The target is V-type ATP synthase subunit E.

Target sequence: MTKLLTEATSALNTSDVIVYTNSKDKDVVQSAVSNMSGAELSSDLIDCMGGVKVTSKDGSMSFDNTIDARIELLKPLIRKDIAAQFNLGN

Starting minibinder: HNNSAFSANVSSRAVKRVVVNFIKKFEDYFHSKEQLLEAFSILEEFTIEVLKEYGVSDEALQIVRNFFNDIRKKLEEAGSLEEALKFIESLQ

In silico complex, binder last:
Amino acid sequence: MTKLLTEATSALNTSDVIVYTNSKDKDVVQSAVSNMSGAELSSDLIDCMGGVKVTSKDGSMSFDNTIDARIELLKPLIRKDIAAQFNLGN
Amino acid sequence: HNNSAFSANVSSRAVKRVVVNFIKKFEDYFHSKEQLLEAFSILEEFTIEVLKEYGVSDEALQIVRNFFNDIRKKLEEAGSLEEALKFIESLQ
Repeated sequence: MTKLLTEATSALNTSDVIVYTNSKDKDVVQSAVSNMSGAELSSDLIDCMGGVKVTSKDGSMSFDNTIDARIELLKPLIRKDIAAQFNLGN
Repeated sequence: HNNSAFSANVSSRAVKRVVVNFIKKFEDYFHSKEQLLEAFSILEEFTIEVLKEYGVSDEALQIVRNFFNDIRKKLEEAGSLEEALKFIESLQ
């Protein structure tokens, strides 16, 4: 969890952030957030499989570091790997 | 028949490599075995969809599903996320 939060604060170039997660992961994310200066966990939940969505406290920027978002981003690469491993030529 | 048996051997290796390559992209994202199993199920469904687009037969698709199910059972038997990830790493 800490790595996902650090990636988000680096991408946003600020440690002053609001973190969003799902109801199931709330306690795990709260533990990680409590170790970070300038970060706070929102009481507003998002619908995701896991990971976090992070917004700058001024509301100007956000970074979606959810598992759901990563799967969608990687689908073209995963499709290419499937085709290669199963020998599915063009 | 013989082609199906040969395809099964290729399918076993292909499934293992697809799973390993996928999970490596997410190891830092998982904090529970439940999340791993959810992501694994998405990978299986996506793999079947891609194979269908390439015209893979229903019989071959079922062989691929069986290999995914074998791996899923091992992940479910693992006592922790760490054990499940070590099992996936061993598939290389």

All structures and binding effects here are computed predictions, untested by experiment.

What happens when the binder takes Y29M, E38M and I42T together? The candidate ranks higher and becomes the running best. In helix 1, Met29 gives up tyrosine's hydrogen bonds to target Asn65 and Arg70, but still packs against Leu4, Ile67 and Arg70 and adds Thr66. In helix 2, Met38 offers target Met49 an uncharged neighbor, while Thr42 keeps only its contact with Ile71. Nonpolar packing may matter more here than the lost bonds, though no substitution can be credited alone.

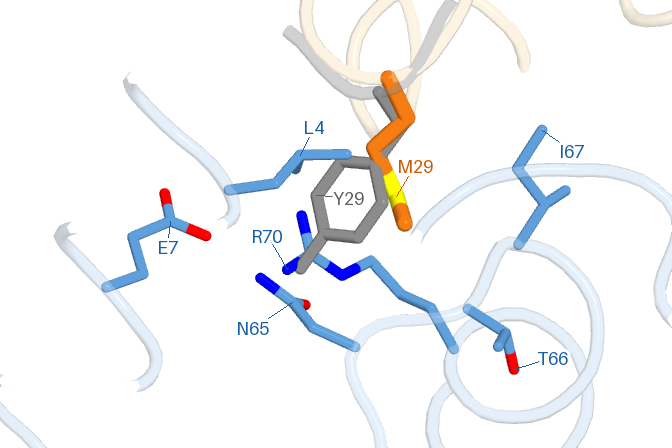
Y29M near target Leu4, Thr66, Ile67 and Arg70, with the old side chain gray, the new one orange and target residues blue. In every panel, a dashed line is a polar contact in that particular model; a bond that most other predictions lack is treated as absent in the text.

Does K86A, in the binder's fourth helix, make a difference? The ranking is about the same, so the running best stands. Neither lysine nor alanine makes steady contact with the target here.

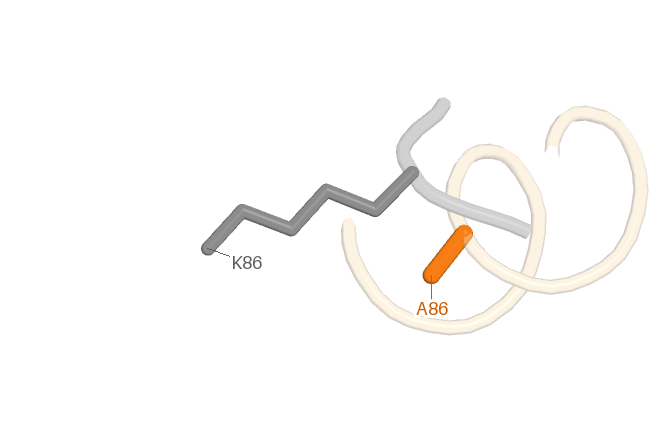
K86A, with no target residue close enough to draw.

How do F26Y, E34D and L51F fare? Computed binding goes down, and they are dropped. In helix 1, Phe26 packs against target Arg70, Ile71 and Leu74, whereas Tyr26 retains only Leu74. Binder Asp34 preserves the salt bridge to target Lys24, and binder Phe51 adds Leu88 to its contact with Phe86. The new hydroxyl at 26 may fit poorly against a largely nonpolar surface, but the three effects cannot be separated.

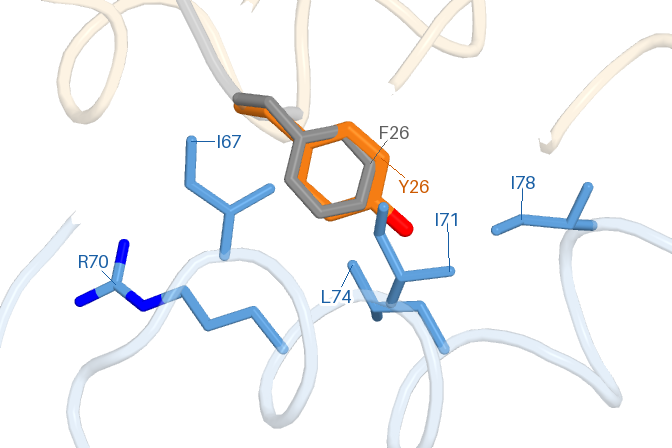
F26Y beside target Arg70, Ile71 and Leu74.

What about A14R and R17S in helix 1? The ranking hardly moves, and neither is kept. Binder residue 14 still lies against target Gln85 and Phe86, and residue 17 against Gln85, suggesting that this patch accepts quite different side chains.

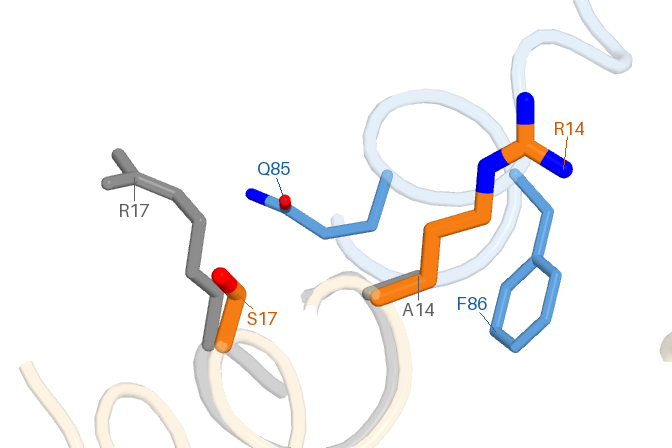
A14R and R17S next to target Gln85 and Phe86.

Does adding a hydroxyl through F46Y matter? Computed binding stays level, and the running best keeps phenylalanine. Both rings, projecting from helix 2, pack against target Lys75, Ile78, Arg79 and Ile82. Tyrosine also hydrogen-bonds to the Lys75 backbone, perhaps only repaying the cost of taking its hydroxyl away from water.

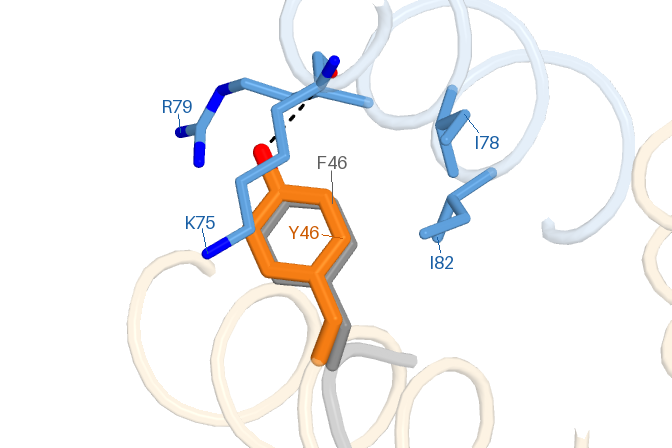
F46Y among target Lys75, Ile78, Arg79 and Ile82.

Where do F30Y and E34L leave the design? It ranks lower, so both are discarded. Binder loop residue 30 touches target Ile67 with either ring. Leu34, in helix 2, still meets target Lys24 but cannot form glutamate's salt bridge. That loss is a plausible cause, although the tyrosine may contribute.

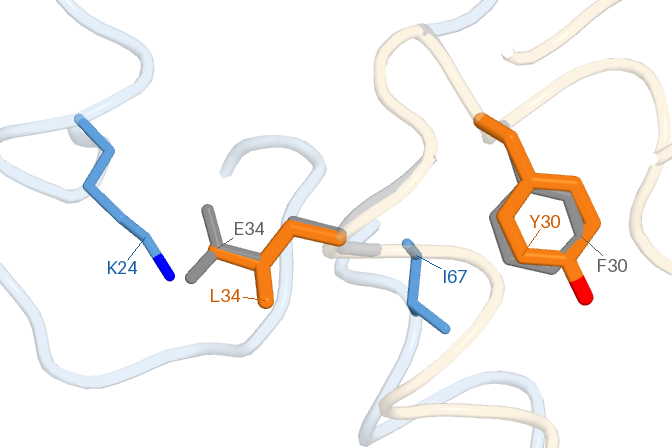
E34L and F30Y with target Lys24 and Ile67.

What does M29S do on its own? Computed binding goes down, and methionine stays. Serine hydrogen-bonds to target Arg70 and still touches Ile67, but loses the packing against Leu4, Thr66 and Arg70. A polar bond apparently cannot replace methionine's nonpolar reach.

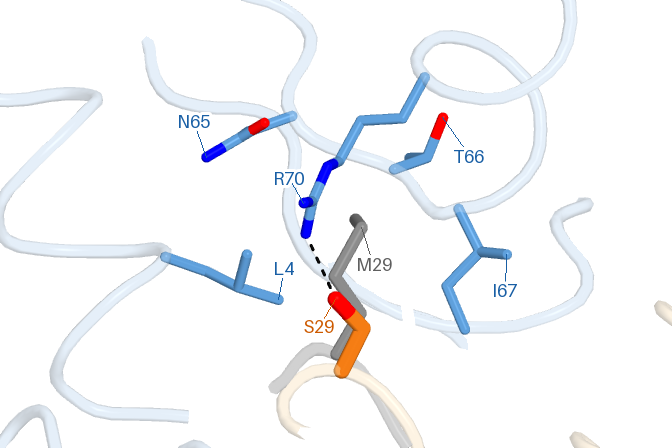
M29S near target Leu4, Thr66, Ile67 and Arg70.

And Q35A, in helix 2? This candidate ranks higher and takes over as the running best. Gln35 hydrogen-bonds to target Asp25 and the Met49 backbone and packs against Ile67, while alanine only grazes Met49 and Ile67. Those lost contacts do not explain the gain. Alanine may help by favoring the helix, or by sparing a flexible polar side chain from confinement.

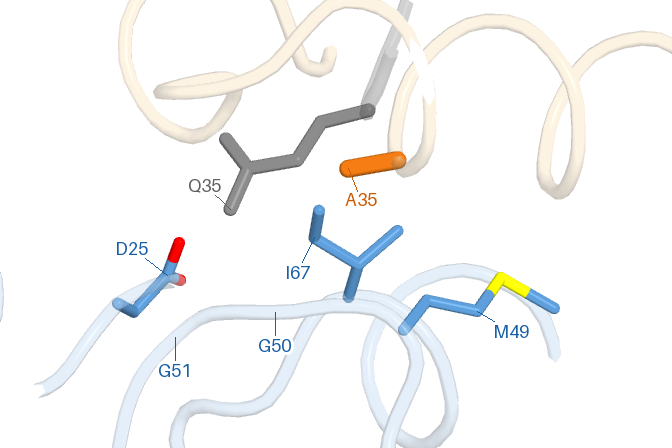
Q35A beside target Asp25, Met49 and Ile67.

Does another alanine in a helix, S12A, have any effect? The candidate ranks about level and is set aside. This helix 1 position has no lasting contact with the target as either residue.

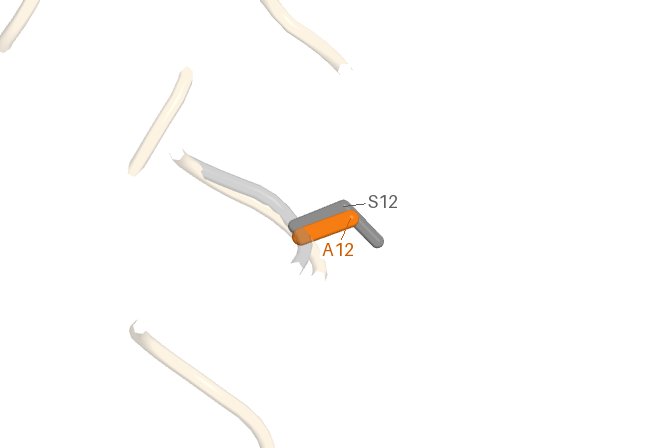
S12A, with no target residue near enough to show.

How does the binder respond to F6Y, A14S and V15F? Computed binding is essentially unchanged, and none is carried forward. Binder loop residue 6 loses its contact with target Phe86, while Ser14 gains a hydrogen bond to the backbone of target Gln85. Binder Phe15, despite its size, only brushes Phe86, as valine does. These changes may offset one another or simply matter little.

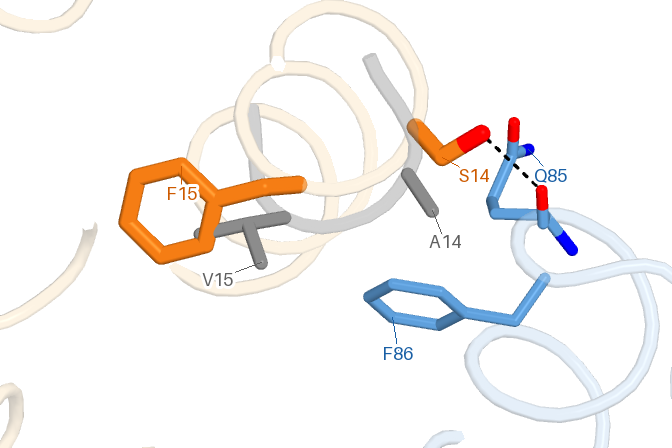
A14S and V15F near target Gln85 and Phe86.

What comes of enlarging a helix 2 side chain with V50F? The rank barely shifts, so valine remains. The ring keeps valine's contacts with target Arg79 and Ile82 and reaches Ala83 and Leu88. Meanwhile binder Tyr54 loses Ala83 and hydrogen-bonds to the backbone of target Gly89, so the packing may be redistributed more than improved.

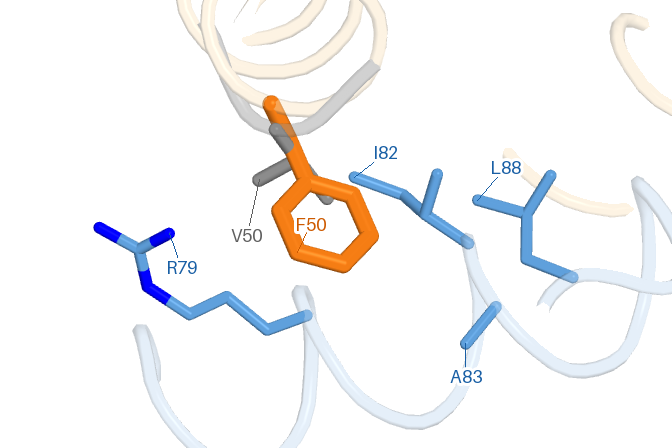
V50F among target Arg79, Ile82, Ala83 and Leu88.

What if M29T is paired with Y54H? The pair ranks lower and is left behind. Binder Thr29 touches target Leu4 and Ile67 but not Thr66 or Arg70. His54, in helix 2, keeps target Leu88 and loses Ala83. Both smaller side chains cover less of the target, which may outweigh a new salt bridge from binder Asp28 to target Arg70.

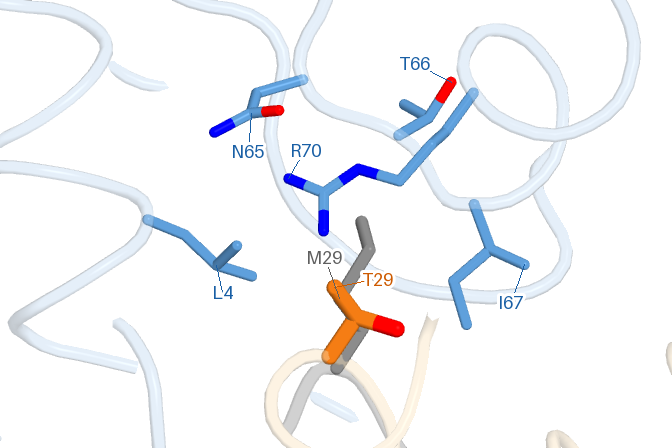
M29T facing target Leu4, Thr66, Ile67 and Arg70.

How do F26I and H31E compare with the running best? Computed binding goes up, and both are carried forward. Binder Ile26 stays against target Arg70 and Ile71 while releasing Leu74. In the loop after helix 1, Glu31 keeps histidine's contacts with target Met1 and Val28 and adds a hydrogen bond to the Met1 backbone. The gain could come from that bond, from the fit of a more compact nonpolar residue at 26, or from both.

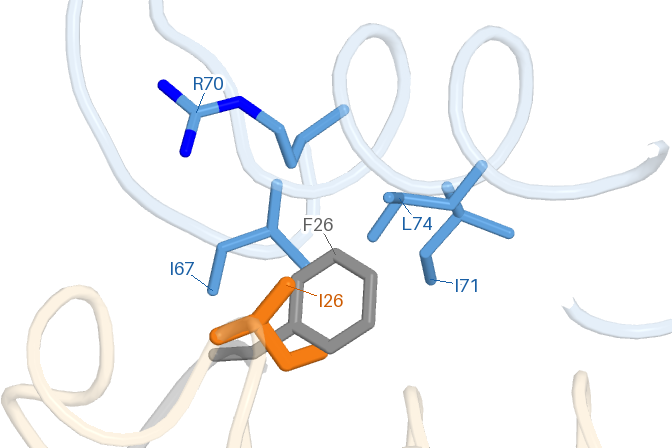
F26I beside target Arg70, Ile71 and Leu74.

What follows from M29L with M38D? The candidate ranks lower, and both methionines stay. Binder Leu29 retains target Leu4, Ile67 and Arg70 but misses Thr66. Binder Asp38 still touches target Met49, placing a charge against a nonpolar side chain. Either the shorter reach or the charge could be responsible.

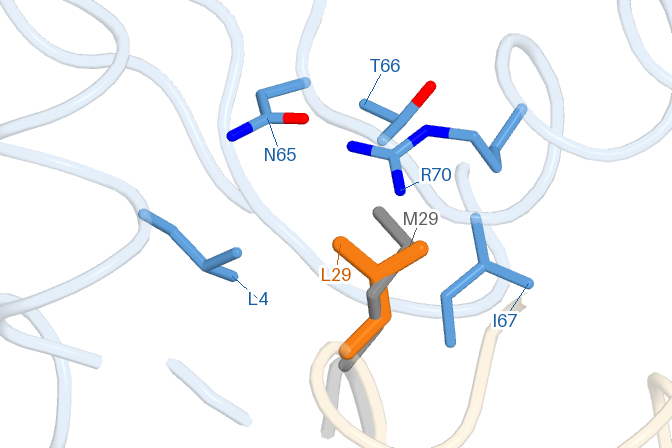
M29L near target Leu4, Thr66, Ile67 and Arg70.

Does F6L, in the binder's opening loop, change the picture? Computed binding holds steady, and the substitution is not adopted. Leucine loses phenylalanine's packing against target Phe86 and Leu88. Binder Asn9, however, now touches Phe86 and hydrogen-bonds to the backbone at Gln85 and Phe86, so the loop seems able to settle in more than one way.

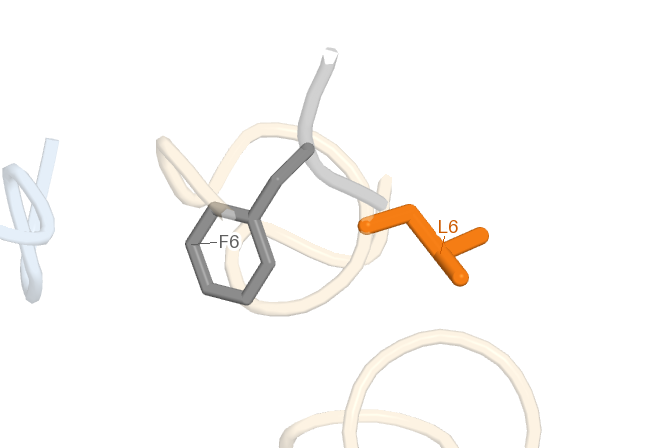
F6L, with the old binder laid onto the new pose and no target residue close enough to draw.

What is the effect of F22E with E34D? The candidate ranks far lower and is rejected. Phe22, in helix 1, packs against target Ile71 and Ile78. Glutamate loses Ile71 and sits against Leu74 and Ile78, nonpolar neighbors that cannot balance its charge, and binder Val18 also loses target Ile82. Binder Asp34 forms a salt bridge with target Lys24, so the charge at 22 is the likelier cause, though it is not tested alone.

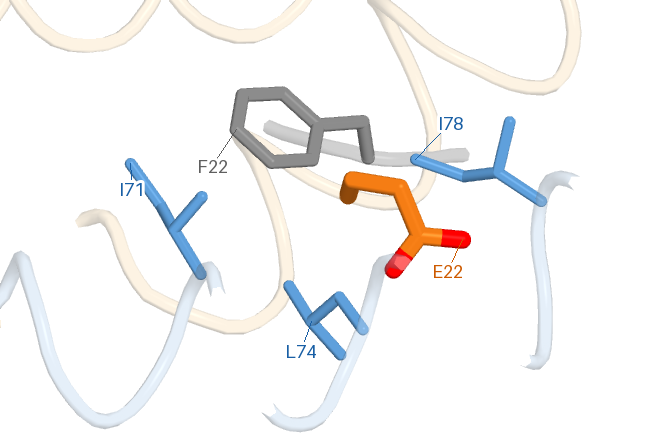
F22E among target Ile71, Leu74 and Ile78.

The best design overall carries F26I, Y29M, H31E, Q35A, E38M and I42T. It ranks far higher than the start, and its interface is predicted with confidence.

Final sequence: HNNSAFSANVSSRAVKRVVVNFIKKIEDMFESKEALLMAFSTLEEFTIEVLKEYGVSDEALQIVRNFFNDIRKKLEEAGSLEEALKFIESLQ

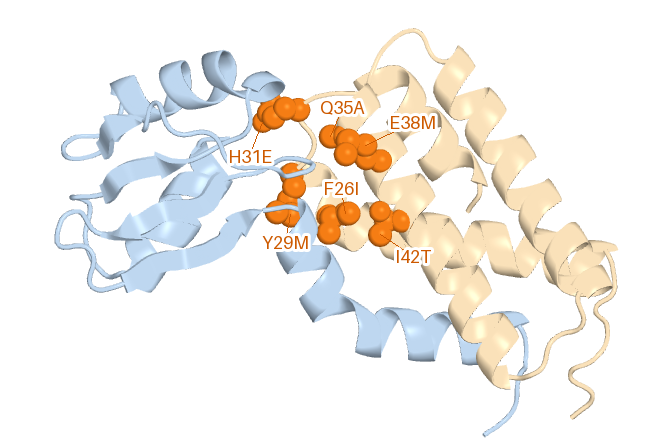
The final complex, with the target pale blue, the binder pale orange and side chains that differ from the start as orange spheres.

The predictions favor nonpolar coverage of the target's helical surface from Ile67 to Phe86. Binder Phe22 and Ile26 cover target Ile71, with Phe22 also reaching Ile78. An aromatic ring at binder position 46 spans target Lys75 to Ile82, while binder Val18, Thr47, Val50 and Leu51 gather around target Ile82 and Phe86, and Tyr54 meets Leu88. At binder position 29, long, flexible methionine is the favored way to reach target Leu4, Thr66, Ile67 and Arg70, and small alanine is preferred to glutamine at 35.

Around this core, the best model pairs binder Asp28 with target Lys3, Glu53 with Arg79, Asn21 with Asp81 and Glu31 with the Met1 backbone. The predictions argue against a small polar residue at binder position 29. Less directly, since the substitutions come in groups, they disfavor acids at 22 and 38, tyrosine at 26 and removing the acid at 34. Extra bulk or an added hydrogen bond does not by itself ensure better computed binding.